The target is the bacterial flagellar protein FlgN: MLMTIKNKSLENLLILLREYILLLEELLSCLEKEKMFIIDPSLDELYEMNKQKQNILLKIKLAKESVKNILNEFEPNISLKRLIEKIPRSHLREEISHVYREIISLSELIEFTNRQNKEFIQDSLNCISDCIYMFINSSSELHSYRKDGKEFSSQAHFFNQKV

The starting design is an 81-residue minibinder: MLDPYSMLLIIFYLAAFIKNGDEEDLEKLIEVLESEEEIAEDEEDAEYIKEFIDELREMIDEKKSAEEIFIPVYNFLKENI

Co-folded model of the target and the binder:
Amino acid sequence: MLMTIKNKSLENLLILLREYILLLEELLSCLEKEKMFIIDPSLDELYEMNKQKQNILLKIKLAKESVKNILNEFEPNISLKRLIEKIPRSHLREEISHVYREIISLSELIEFTNRQNKEFIQDSLNCISDCIYMFINSSSELHSYRKDGKEFSSQAHFFNQKV
Amino acid sequence: MLDPYSMLLIIFYLAAFIKNGDEEDLEKLIEVLESEEEIAEDEEDAEYIKEFIDELREMIDEKKSAEEIFIPVYNFLKENI
Repeated sequence: MLMTIKNKSLENLLILLREYILLLEELLSCLEKEKMFIIDPSLDELYEMNKQKQNILLKIKLAKESVKNILNEFEPNISLKRLIEKIPRSHLREEISHVYREIISLSELIEFTNRQNKEFIQDSLNCISDCIYMFINSSSELHSYRKDGKEFSSQAHFFNQKV
Repeated sequence: MLDPYSMLLIIFYLAAFIKNGDEEDLEKLIEVLESEEEIAEDEEDAEYIKEFIDELREMIDEKKSAEEIFIPVYNFLKENI
């Protein structure tokens, strides 16, 4: 039982988790640069920065899938936390545990930083979209799309008669 | 949920398209959506975005005006804000 977990597979897992940490660090750096564009935005620079961010996020998605596939080699749908609990005490277990805690800390910091960035631009998103909507609405009939498209098709018969 | 910076880009490219009528701006808007589809964490979110991309491309093929394209884009963004 205690020797059912292969050291080679654990070493491969550790390598992948360390690569995942590097991707998380790249993402955090990208999120911090995004704050600078709020101050002096250029549409072309914002577009290029967003493309870079999207590329990093794609690499992270693929790395998560790779980690999931390695974990499934040990047990179907096992979490990394659960797998670590099953590893016999060793230097390798210690290293994997340390990397896991780093991943958790980085993930929490990334989530916090992303939330801050979202808050900074949320009012701008609402203001710009509402200004464009008001401009379009004053020059054309936009009320038919105010809600759900389904409401557009059904309301003429029912509400006019009841009111 | 779309990334807030992606939503900001979509709004700016839509505004540029309304102002100038340059289809390149609309293609950049769609490229932002395609990137969001690609990075979506689950299949349901990816399909949601893909259905909207397909709707936009259909409107472009039907030669809908910028004002007609604005309404669905605005509604899509409001659902994600």

The site on FlgN is almost entirely helical. One stretch includes L43, L46, Y47, N50, K53 and Q54, and another includes I121, L125, I128, I132 and I136, so the surface mixes hydrophobic side chains with polar and charged ones. The binder's helix 1 meets both stretches, helix 2 follows the first, and helix 4 follows the second.

Every structure and effect described here is a prediction from a model, and none has been checked by experiment. Each variant makes one edit to the working design, the best so far, and is compared with it.

What happens with D3S, in the binder's opening loop? The variant is expected to be a weaker binder, and D3 stays. The aspartate forms a salt bridge with target K53, although it also lies near the like charge of target E34. The model cannot place the serine with confidence, so any explanation is tentative, but the attraction to K53 may be worth more than relief from E34.

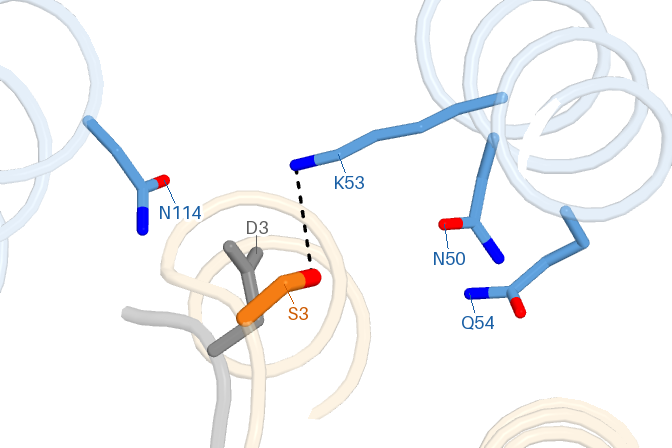
D3S is shown with target N50, K53 and Q54, with the old side chain in gray, the new one in orange and the target's residues in blue. Only one of the repeated predictions is pictured each time, with dashes for its possible hydrogen bonds; the text goes by what most predictions agree on, which may be fewer bonds.

How does F70H fare in helix 4? Predicted affinity is about unchanged, and the edit is set aside. The phenylalanine lies against target I132, Y133 and I136, whereas the smaller, more polar histidine keeps only I136. Binder I11 gains a contact with I132, which may make up for some of the loss.

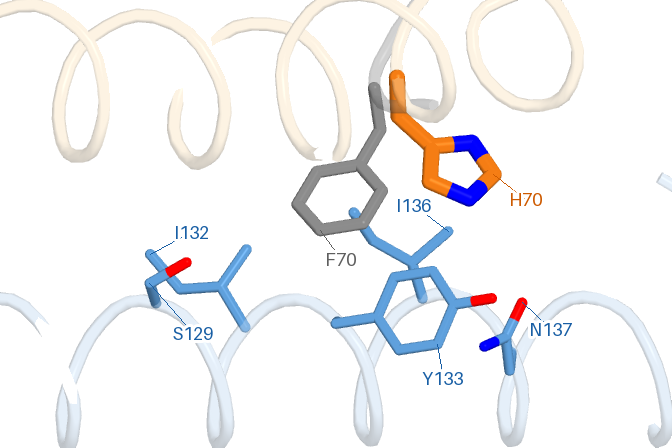
F70H is shown with target I132, Y133 and I136.

What about E31L, in helix 2? It is predicted to be harmless but brings no gain, so E31 remains. The glutamate hydrogen-bonds to target Y47, which a leucine side chain cannot do. The leucine's placement is uncertain, so we cannot tell whether anything replaces that bond.

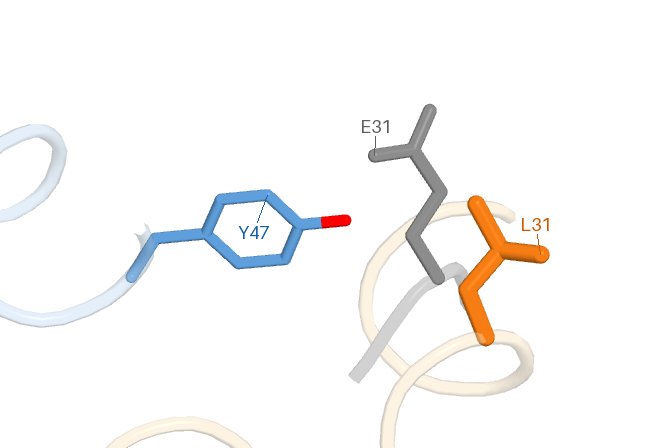
E31L is shown with target Y47.

What does L9V do in helix 1? Predicted affinity increases greatly, and this variant becomes the working design. Leucine and valine touch the same target residues, L46, Y47 and N50, so the visible changes lie elsewhere. Binder Y5 gains target N50, binder I11 gains target I132, and binder K28 gains target Y47. Meanwhile Y5 loses its hydrogen bond to the backbone of target E34, and binder L8 leaves target L46. One reading is that the shorter side chain, still hydrophobic, lets the helix settle more comfortably against FlgN.

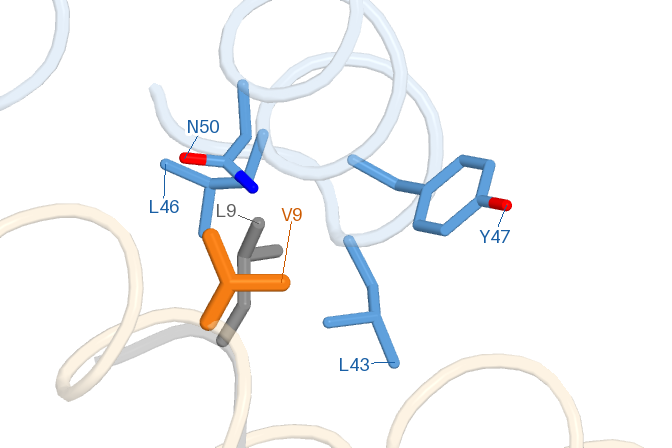
L9V is shown with target L46, Y47 and N50.

Where does Y5L, near the start of helix 1, take us? It gives a better predicted binder and is carried forward alongside V9. The tyrosine touches target E34, L46, M49, N50 and I121, while leucine keeps E34, M49 and N50. Nearby, binder D3 comes against target K53 and is no longer close to E34, and binder S6 gains a backbone hydrogen bond with target N50. Farther away, binder Y74 loses its contacts with target D130 and Y133. A compact hydrophobic residue seems to let its neighbors sit better, even though it touches less of the target itself.

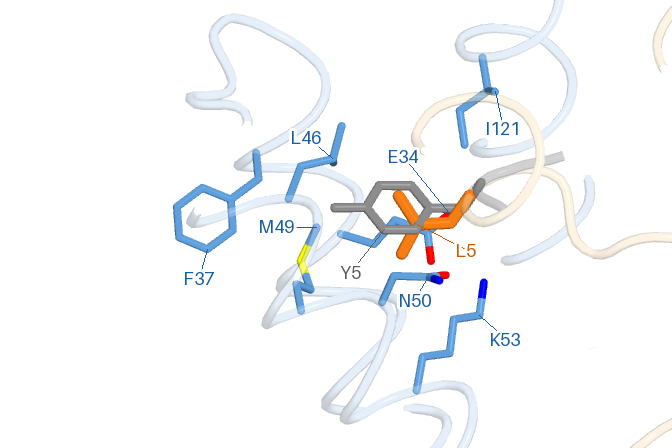
Y5L is shown with target E34, L46, M49, N50 and I121.

What follows from F12L, farther along helix 1? The edit is computed to be neutral, and F12 is retained. The ring contacts target L43, L46 and I128, and leucine holds on to L43 and I128. This hydrophobic patch appears to accept either an aromatic or an aliphatic partner.

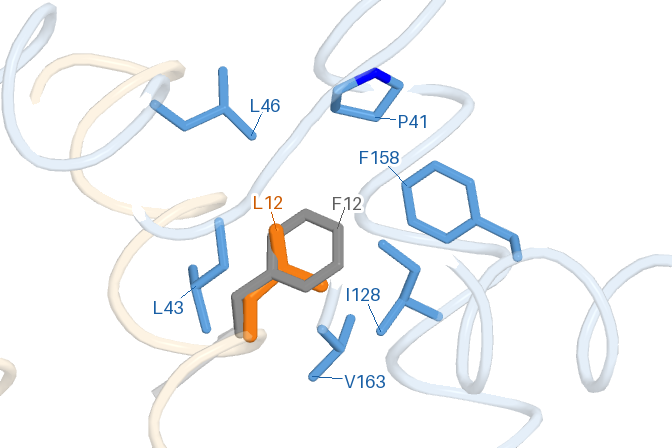
F12L is shown with target L43, L46 and I128.

How does the same helix take A15F? The edit is predicted to be harmful and is dropped. Alanine touches target I132, and phenylalanine reaches I128 as well. However, binder S6 loses its backbone bond with target N50, binder I11 leaves target L125, and binder E67 leaves target I136. Losses so widely spread suggest that the ring shifts the binder's seating, at a cost its added contact does not repay.

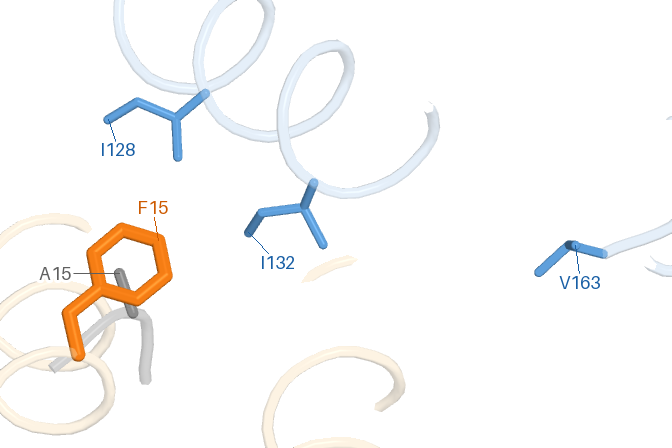
A15F is shown with target I128 and I132.

What is the effect of E36H, in helix 2? Predicted affinity decreases sharply, so the working design keeps E36. The glutamate hydrogen-bonds to target Q54, which histidine only grazes. The backbone hydrogen bonds of binder V32 with Q54 and binder S6 with target N50 also disappear. Histidine can form hydrogen bonds, but it apparently lacks the reach or geometry to make this one.

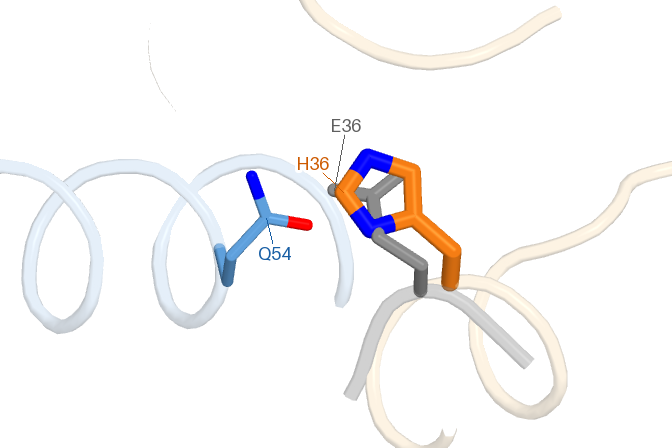
E36H is shown with target Q54.

What if position 5 is edited again, with L5N? The result is a much poorer predicted binder, and leucine stays. Asparagine keeps target E34 and N50, adds a hydrogen bond to N50 and touches target I121, but gives up target M49. Binder D3 also loses its close fit against target K53 and is again near the negative E34. Since asparagine and leucine are similar in size, being smaller than tyrosine is not enough, and hydrophobic contact with M49 probably matters too.

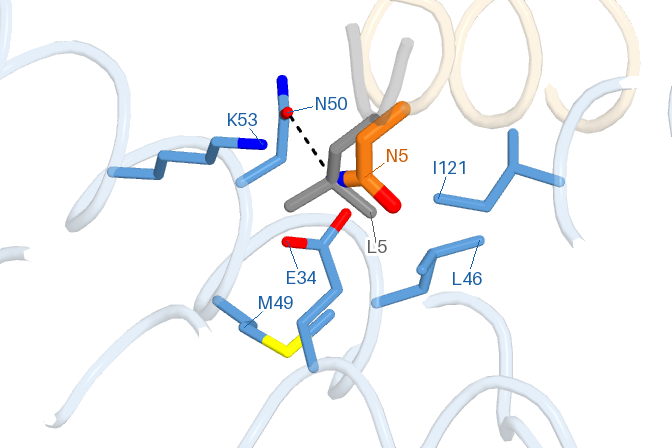
L5N is shown with target E34, M49 and N50.

What does K28A change in helix 2? The variant is expected to bind about as well as the working design and is not adopted. Lysine rests against target Y47, while alanine makes no lasting contact with FlgN. Binder Y74 and K78 regain polar interactions with target D130, so the lysine's contact is either minor or offset elsewhere.

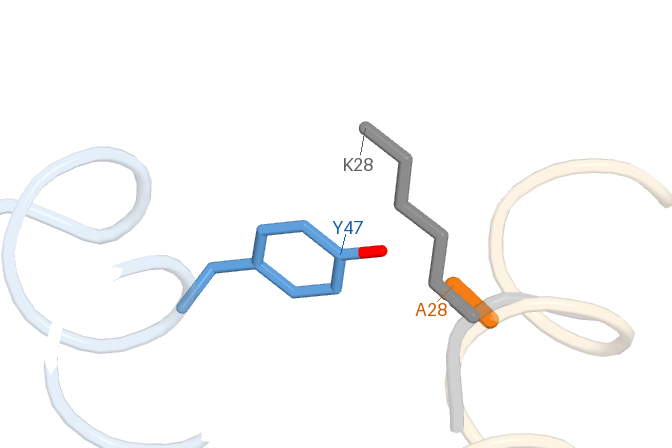
K28A is shown with target Y47.

How does E36Y compare? It is computed to be strongly unfavorable and is discarded. Tyrosine makes only glancing contact with target Q54, in place of the glutamate's hydrogen bond. Binder V32 again loses its backbone bond with Q54, and binder I39 loses touch with that residue too. As with histidine, a ring with a polar group seems a poor substitute for a flexible carboxylate.

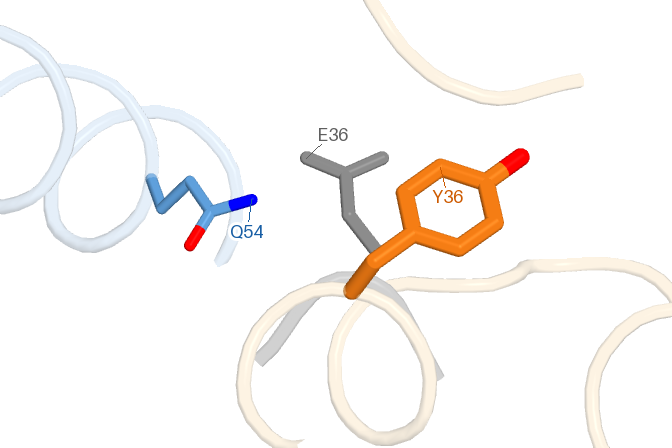
E36Y is shown with target Q54.

What comes of the charge reversal K19E, in helix 1? Predicted affinity holds roughly level, and K19 is left in place. Lysine touches target F159, near FlgN's C-terminus, whereas glutamate touches target A156 and hydrogen-bonds to target N160. With opposite charges faring alike, this position outside the main site appears to have little influence.

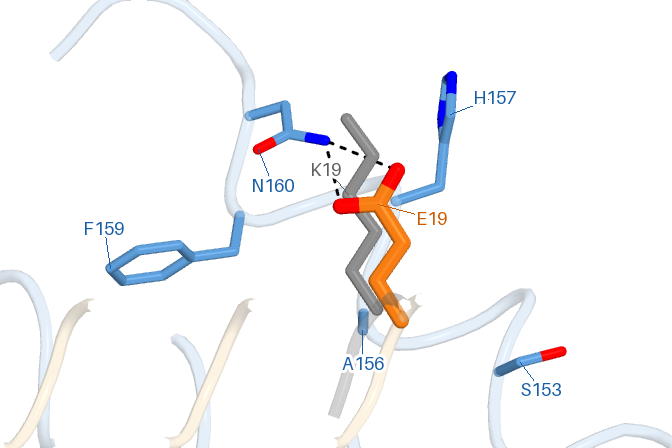
K19E is shown with target A156, F159 and N160.

And what of L8F, also in helix 1? It is predicted to be harmless, with no benefit, so L8 stays. Leucine contacts target L46, I121 and L125. Phenylalanine keeps the first two and trades L125 for target I38 and S124, while binder S6 loses its backbone bond with target N50. There seems to be room for a ring here, but the gains and losses may simply cancel.

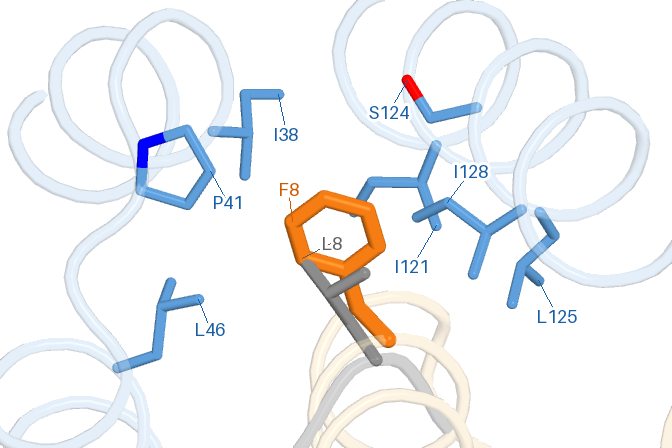
L8F is shown with target I38, L46, I121, S124 and L125.

What happens at the binder's C-terminus with I81K? The edit is computed to be neutral and is not kept. Isoleucine lies against target Q122 and L125, and lysine keeps Q122 while exchanging L125 for a hydrogen bond to target N126. At this mixed patch, a polar contact seems about as useful as a hydrophobic one.

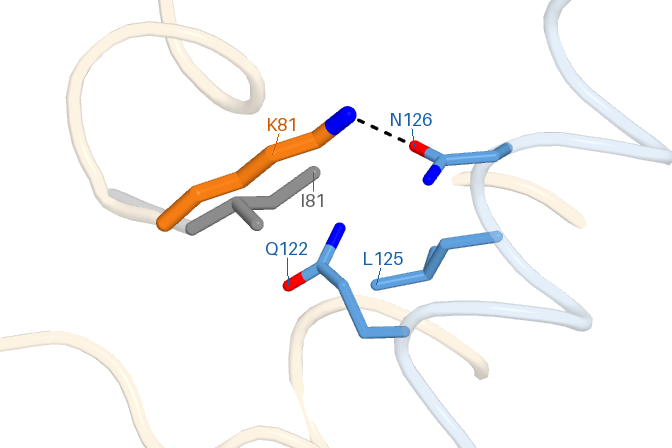
I81K is shown with target Q122, L125 and N126.

How does helix 1 respond to A15P? The variant is neither a better nor a poorer predicted binder, and alanine remains. Proline loses the contact with target I132, though binder Y74 picks that residue up. Binder S6 and I11 lose the same contacts as with A15F, so those losses alone cannot explain the phenylalanine's result. Bulk may be the real difficulty at position 15. Proline usually strains a helix, and the contacts do not explain why it is tolerated here.

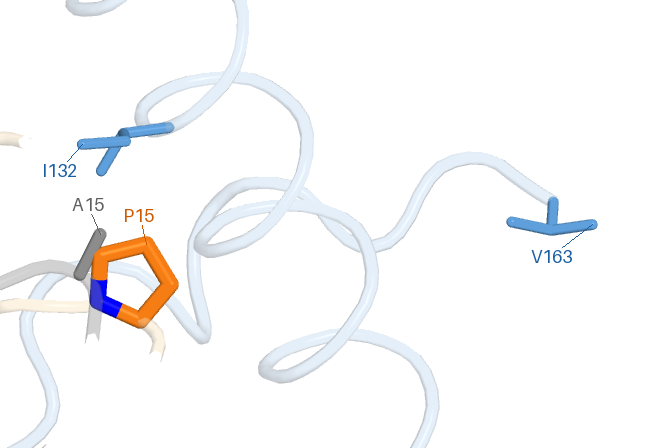
A15P is shown with target I132.

What does V32N bring to helix 2? Predicted affinity stays much the same, and the working design keeps valine. Asparagine preserves the backbone hydrogen bond with target Q54 and adds side-chain bonds to target N50 and Q54. However, binder S6 loses its backbone bond with N50, and binder D3 and E67 lose contacts too. New hydrogen bonds may yield little when they displace existing ones or require polar groups to shed water.

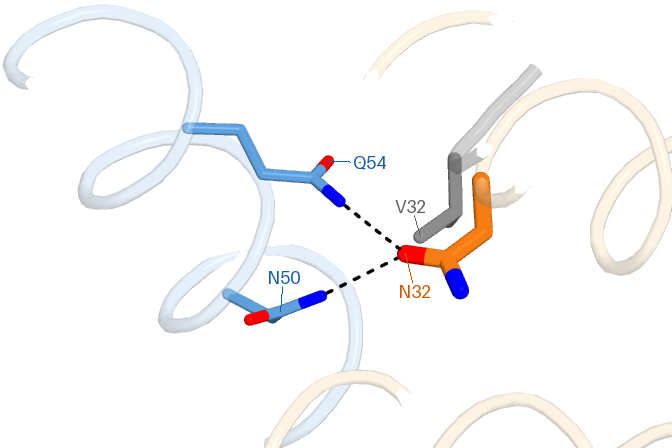
V32N is shown with target N50 and Q54.

What about E36I? This variant is expected to be a far weaker binder, and E36 stays. Isoleucine cannot hydrogen-bond through its side chain and makes no persistent contact with the target. Histidine, tyrosine and isoleucine all lose both the direct bond to target Q54 and the backbone bond from binder V32, which suggests that glutamate holds this part of helix 2 in place.

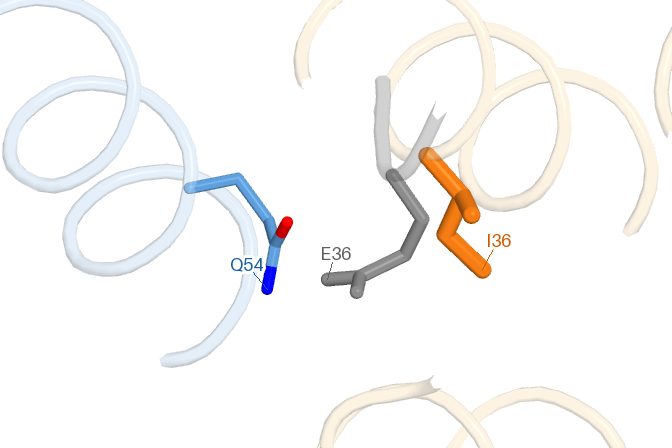
E36I is shown with target Q54.

What is the effect of Y13F, in helix 1? It is predicted to be helpful, and the variant becomes the working design. Both rings lie against target L43 and Y47, so the contacts do not explain the gain. The tyrosine's hydroxyl makes no hydrogen bond to FlgN, and removing it may spare the cost of partly burying an unpaired polar group.

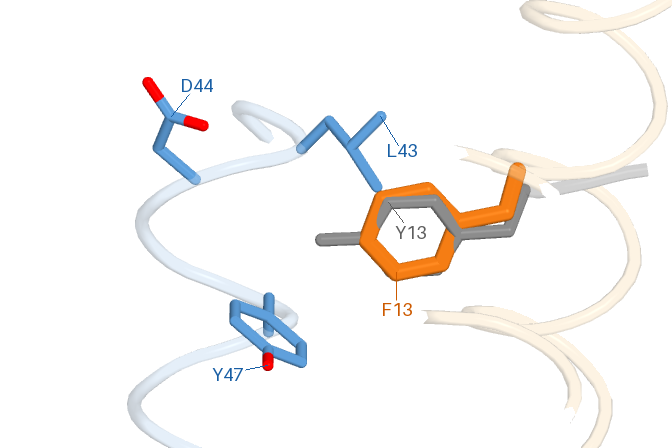
Y13F is shown with target L43, D44 and Y47.

The best design overall carries L9V, Y5L and Y13F. It is expected to be a much stronger binder than the starting design, and its interface is modelled with confidence.

Its sequence is: MLDPLSMLVIIFFLAAFIKNGDEEDLEKLIEVLESEEEIAEDEEDAEYIKEFIDELREMIDEKKSAEEIFIPVYNFLKENI

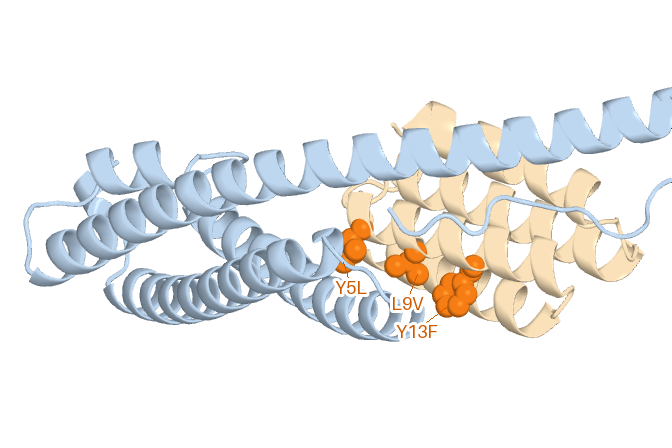
The whole final complex is shown with the target in pale blue, the binder in pale orange and the side chains that differ from the start as orange spheres.

What, then, does FlgN want from a binder? The predictions favor a hydrophobic face on helix 1 with carefully sized side chains: leucine at position 5 against target M49, valine at 9 against target L46 and Y47, and phenylalanine at 13 against target L43 and Y47. Binder positions 8 and 12 accept either leucine or phenylalanine. Binder I11 and F70 cover the hydrophobic stretch around target I132, though I11 is never varied and F70 tolerates histidine.

Among polar residues, the predictions favor glutamate at binder position 36, bonded to target Q54, and, less decisively, aspartate at 3, paired with target K53. Binder positions 19, 28, 31, 32 and 81 each tolerate the one alternative tried. The choices to avoid are replacing E36 or D3, putting asparagine at 5, and putting a bulky ring at 15. In these models, the fit of the whole helical face appears to matter more than the added contacts of any single side chain.